Target, an MqsR family toxin of a type II toxin-antitoxin system from Thermotoga petrophila (possibly one domain of it): MLNVELFLIEFRKAIRLQKATVIGGRKKNRDLASKLGWTYEDILNFLFEELEPAHCISGPEGERDPQFDPGIIFKFKVKIENIDVYVKIKKILEEDFFVVISFHEAER

Starting binder, a 93-residue minibinder: SEEAELAGLSEEEKVKRRAFLNRMAEHFKTVAGELDYGYADLGMSKAELEAFAKKRLAEFKAANPDPSYEKDHPLLEKFLNRKIKYLFAPEDH

Predicted complex (target, then binder):
Amino acid sequence: MLNVELFLIEFRKAIRLQKATVIGGRKKNRDLASKLGWTYEDILNFLFEELEPAHCISGPEGERDPQFDPGIIFKFKVKIENIDVYVKIKKILEEDFFVVISFHEAER
Amino acid sequence: SEEAELAGLSEEEKVKRRAFLNRMAEHFKTVAGELDYGYADLGMSKAELEAFAKKRLAEFKAANPDPSYEKDHPLLEKFLNRKIKYLFAPEDH
């Protein structure tokens, strides 16, 4: 199983190589981006610079839905401007492609 | 890799190659954002977004002819289609 440190190294590399994207059109993700005044590129830049292993709250987890690509999922919580933010990142194993599935205010 | 692709190129050729890669990256970022907008604000269907992504990549290819892009084109389309798939994932996914 990959540890979170290796996962984040690979994620940052994927960002540099244009192999990472944010699923920014999802309502909760869009709502937080709008609240912060951030573009989706700003989200990736923040995660590149500031996301650390200590923020990890869950993972590695596999993909539970057989309709979605096999992958490795890690979940994080970070504080941005006094907002607790939930981050869910999936590595799609076939091509080392990363998706930021969740970037939104943490639920209570 | 970018280093391997640049090996043996003159400085002028390296500048042109880096400029092309930068234009490709910027176009890809623009289209990825347009998919978010099309989904969230315009209510576009999955099929409509897939057709849109295909069209936008074809526009880049036509405007920026470069034989080296042929290998990247299908990978970028696959990437955008995967983003579309995740836009339509259930809310709790």

The site spans target strand residues such as T21, I92, F97 and I101, a loop carrying I23, G24, G25 and R26, and other loops bearing F68, D69, E94 and E95. The binder meets it mainly with helix 2, helix 4 and its C-terminal tail. All structures are computed, and each change in binding is a model's prediction rather than a measurement. Each trial edits the parent, meaning the best design so far.

Trial 1 is P90D, in the binder's tail, where the proline rests on target F68 and forms a backbone hydrogen bond with target R26. Predicted affinity decreases sharply. The aspartate lies against target G25 instead, the pose shifts, and binder D36 loses its hydrogen bonds to target G24 and G25. Proline's rigid ring probably helps hold the tail in place.

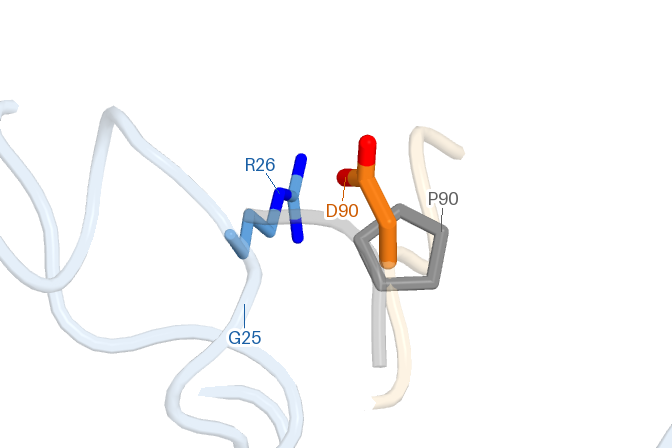
P90D near target G25 and R26, with the old binder laid onto the new pose, the old side chain in gray, the new one in orange and target residues in blue. Each close-up shows one of several predicted models, with close polar atoms joined by dashes; the text follows the consensus of the predictions, so the two can differ.

Trial 2 is D36R, on helix 2. The aspartate hydrogen-bonds to the backbone of target G24 and G25 and sits against both glycines and target Y40. The variant comes out far behind in the prediction, with no reliable placement on the target. A short carboxylate can accept hydrogen bonds from backbone amides, which arginine's long, positive side chain presumably cannot replace.

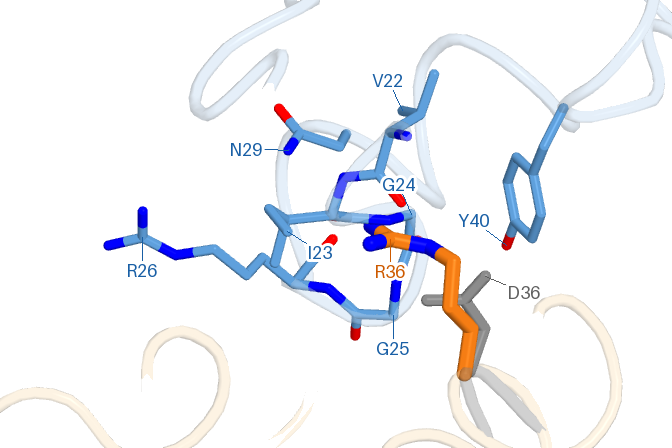
D36R laid onto the parent's pose, near target G24, G25, R26 and Y40.

Trial 3, K83R, changes a helix 4 lysine that hydrogen-bonds to target T21 and the backbone of target V22. Predicted affinity holds about steady. Arginine keeps those bonds and touches target I23, while binder Y86 trades a hydrogen bond to target D69 for a backbone one to target R26. The two long, basic side chains seem to do much the same job.

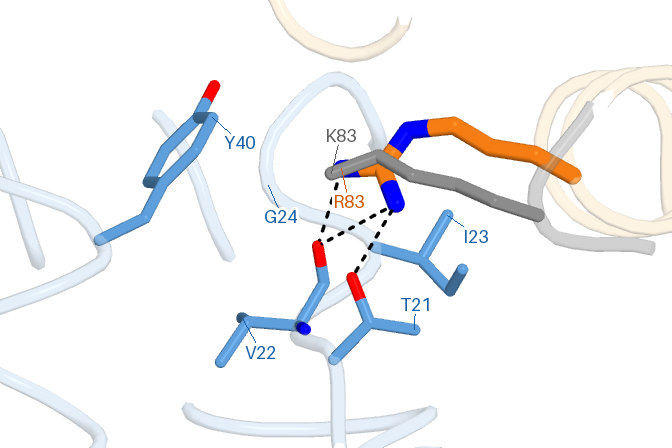
K83R beside target T21, V22 and I23.

Trial 4 makes K78N on helix 4, where the lysine forms salt bridges with target E94 and E95. The variant comes out level in the prediction. Asparagine retains only a hydrogen bond to target E95, suggesting that this lysine's charge contributes little, perhaps because binder R82 pairs with the same glutamates.

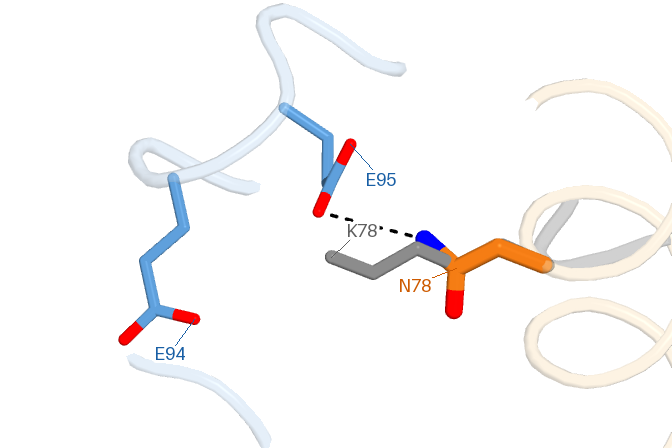
K78N with target E94 and E95.

Trial 5, D36K, replaces the aspartate bonded to the backbone of target G24 and G25. Predicted affinity decreases steeply, and the model cannot settle on a bound arrangement. Like arginine, lysine cannot accept those hydrogen bonds, and it likely brings unwelcome positive charge toward the basic stretch that begins at target R26.

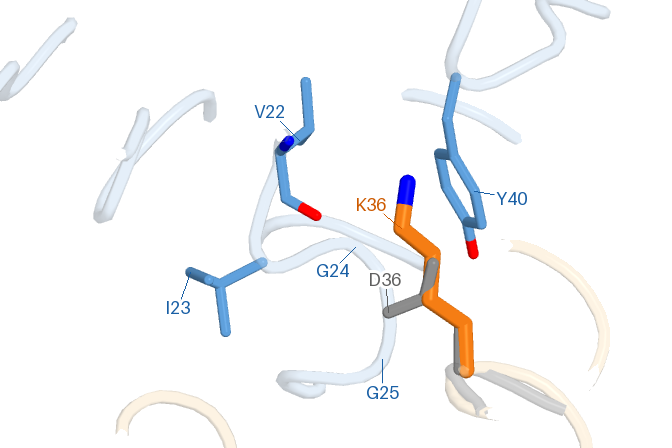
D36K laid onto the parent's pose, near target G24, G25 and Y40.

In trial 6, L87E alters a helix 4 leucine that lies against target I23 and G25. The variant comes out behind in the prediction. Glutamate keeps both contacts and even adds a hydrogen bond to the backbone of target G25. That bond probably does not repay the cost of putting a charge where leucine provided a close nonpolar fit.

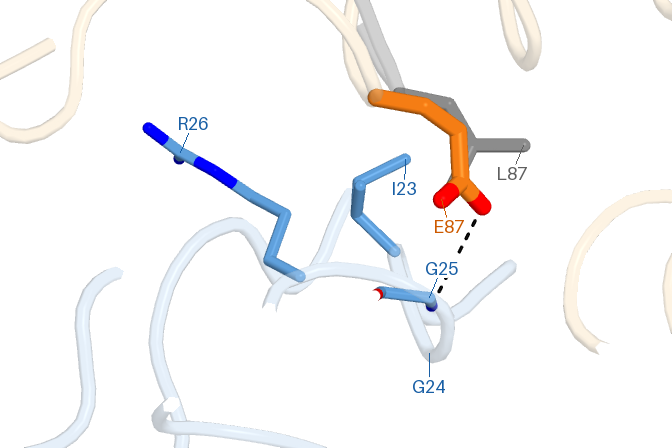
L87E beside target I23 and G25.

Trial 7 is F79R, on helix 4, where the phenylalanine covers target K19, A20, T21 and F97. Predicted affinity increases, and this variant becomes the parent. Arginine stays against target F97 and forms a salt bridge with target E95. Elsewhere, binder E2 and E3 pair with target K19 and K13 and binder L75 meets target E95, while binder K78 and Y86 lose some contacts. Arginine plausibly suits a spot with an aromatic ring beside an acid, though the wider rearrangement may contribute.

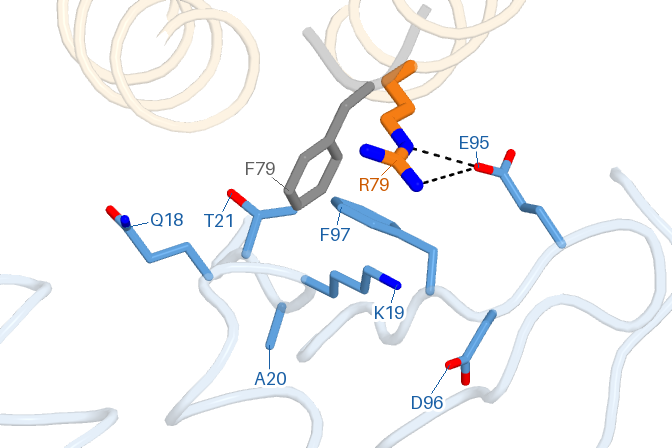
F79R among target K19, T21, E95 and F97.

Trial 8, D41E, lengthens a helix 2 aspartate that forms a salt bridge with target R30. Predicted affinity is essentially unchanged. Glutamate makes the same bridge, so the flexible arginine can apparently accommodate either length.

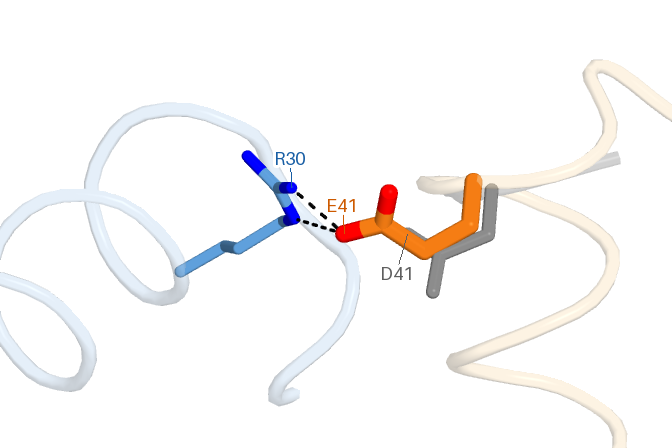
Binder edit D41E opposite target R30.

Trial 9 is E91R, in the tail. The glutamate lies against target K28, and its backbone hydrogen-bonds to target R26. The variant falls far behind in the prediction and has no dependable pose. Repulsion is the likely cause, since the edit reverses a charge next to target R26, K27 and K28.

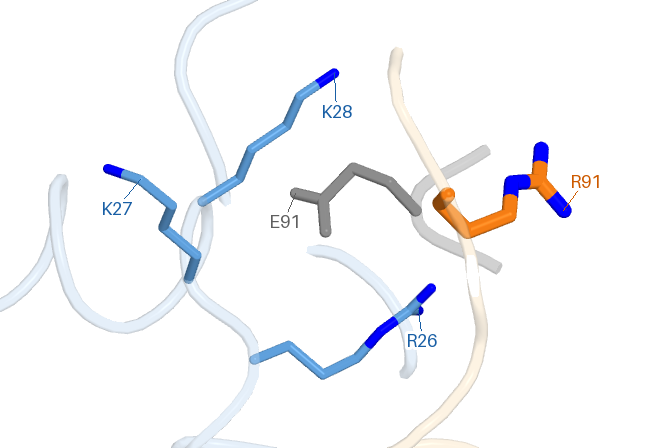
E91R laid onto the parent's pose, near target R26, K27 and K28.

Trial 10 makes L87M at the leucine touching target I23 and G25. Predicted affinity decreases. Methionine keeps contact with target I23 but not G25, although binder Y86 regains its hydrogen bond to target D69. Together with L87E, this suggests that leucine's branched shape matters as well as its nonpolar character.

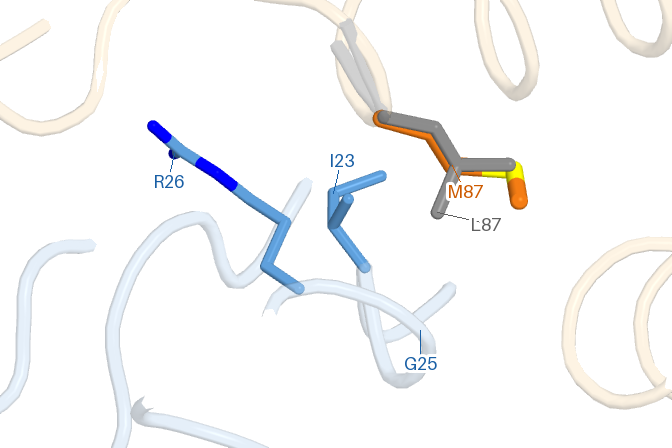
L87M with target I23, G25 and R26.

Trial 11 is K83H. In the current parent, the lysine hydrogen-bonds to the backbone of target V22. The variant comes out ahead in the prediction and becomes the parent, carrying both F79R and K83H. Histidine gives up that bond and settles against target I23, while binder A40 loses contact with target G25. A compact, largely neutral ring may suit this surface. Arginine also reached target I23 in the earlier parent without a gain, so that contact alone does not explain the result.

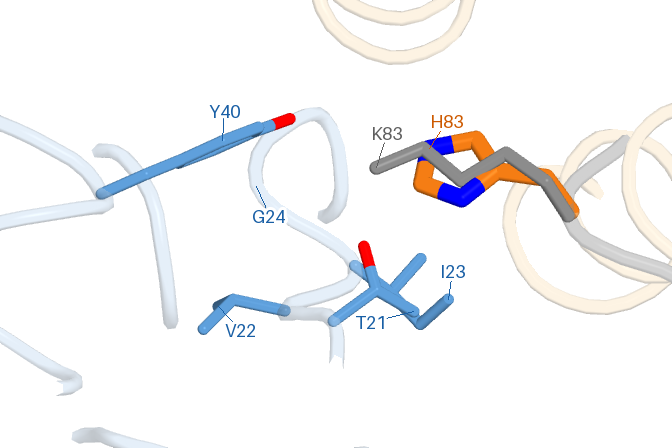
K83H near target T21, V22 and I23.

Trial 12, A53M, changes a helix 3 alanine that has no consistent contact with the target. The prediction barely moves. Methionine makes no lasting contact either, as expected for a position away from the interface.

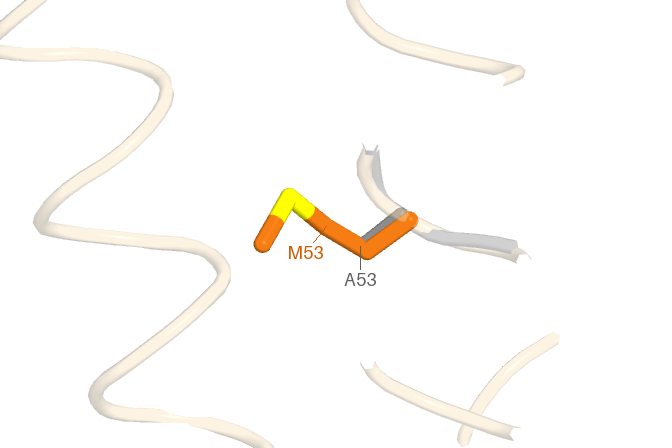
A53M, with no target residue close enough to be drawn.

Trial 13 is A32E, at a helix 2 alanine that only grazes target Y40. Predicted affinity decreases. The glutamate hydrogen-bonds to target T21, but binder F28 loses its contact with that threonine and binder N22 loses its hydrogen bond to target Q18. The larger, charged side chain may disturb how the helix sits.

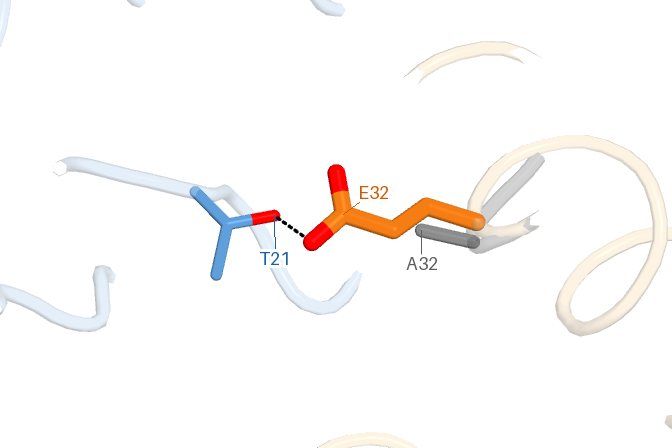
A32E beside target T21.

Trial 14, A25L, enlarges a helix 2 alanine resting on target Q18. The variant comes out behind in the prediction. Leucine still touches target Q18, binder E26 gains a hydrogen bond to it, and binder A40 returns to target G25. These contacts do not explain the loss, though a bulky nonpolar group may fit poorly against glutamine.

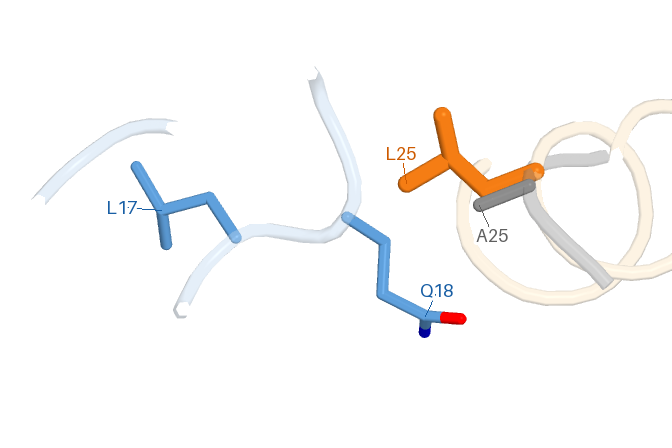
A25L next to target L17 and Q18.

Trial 15 makes E3D on helix 1, where the glutamate forms a salt bridge with target K13. Predicted affinity stays about the same. The shorter aspartate has no stable target contact, which suggests that this peripheral bridge is dispensable.

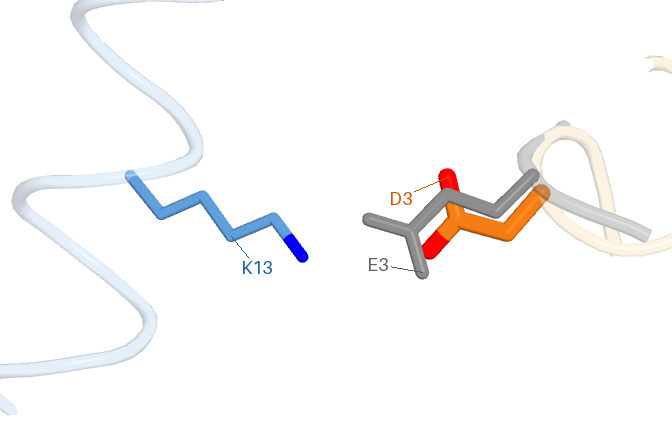
E3D near target K13.

Trial 16 is D36Q, at the aspartate that hydrogen-bonds to the backbone of target G24 and G25. Predicted affinity decreases, though less severely than with arginine or lysine in the starting design. Glutamine bonds to the backbone of target V22 and G24 and touches target Y40, but lacks the bond to target G25. A neutral amide seems only a partial substitute for the short carboxylate.

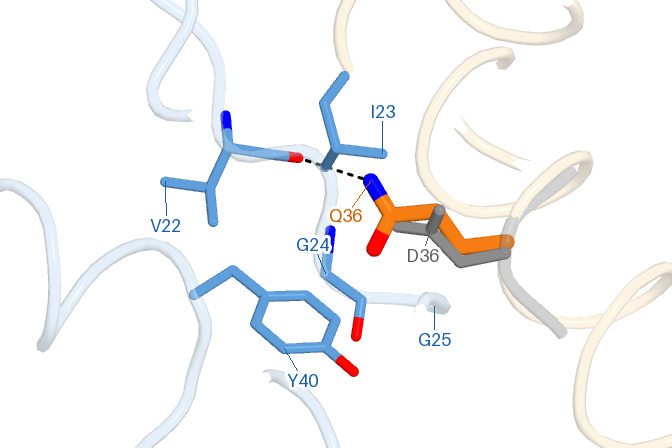
D36Q with target V22, G24, G25 and Y40.

Trial 17 applies D41E to the current parent, whose aspartate still pairs with target R30. The two come out about even in the prediction. Glutamate keeps the salt bridge and also lies against the arginine, and binder A40 touches target G25 again. The charge pair is preserved, and the extra contacts apparently add little.

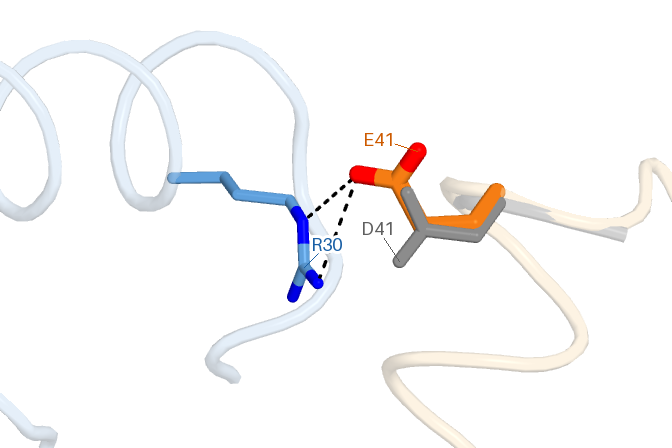
Binder edit D41E with target R30.

The best design carries F79R and K83H. It has a confidently modelled interface and comes out far ahead of the start in the prediction.

Final binder: SEEAELAGLSEEEKVKRRAFLNRMAEHFKTVAGELDYGYADLGMSKAELEAFAKKRLAEFKAANPDPSYEKDHPLLEKRLNRHIKYLFAPEDH

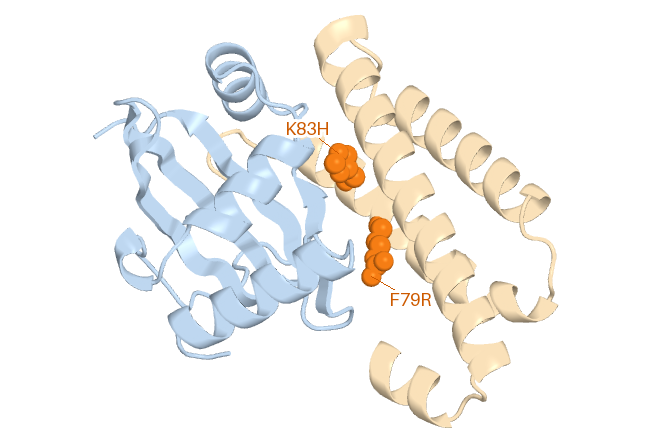
The final complex, with the target in pale blue, the binder in pale orange and the side chains that differ from the start as orange spheres.

The predictions favor a binder that closely matches the target stretch from I23 to K28. That means a short acid at binder 36 for the glycine backbone, leucine at 87 against target I23 and G25, proline at 90 in the tail, and glutamate rather than arginine at 91. On helix 4, they favor arginine at 79, beside target E95 and F97, and histidine at 83, against target I23. Binder R82, Y86 and H93 also contact the target in the final model, but no trial tests them.

Either acid serves at binder 41 and 3, asparagine can replace lysine at 78, and position 53 accepts methionine. The predictions argue against positive charge at binder 36 or 91, against aspartate at 90, and against the larger side chains tried at 25 and 32. A new hydrogen bond is not enough by itself, since L87E and A32E each add one and still lower predicted affinity.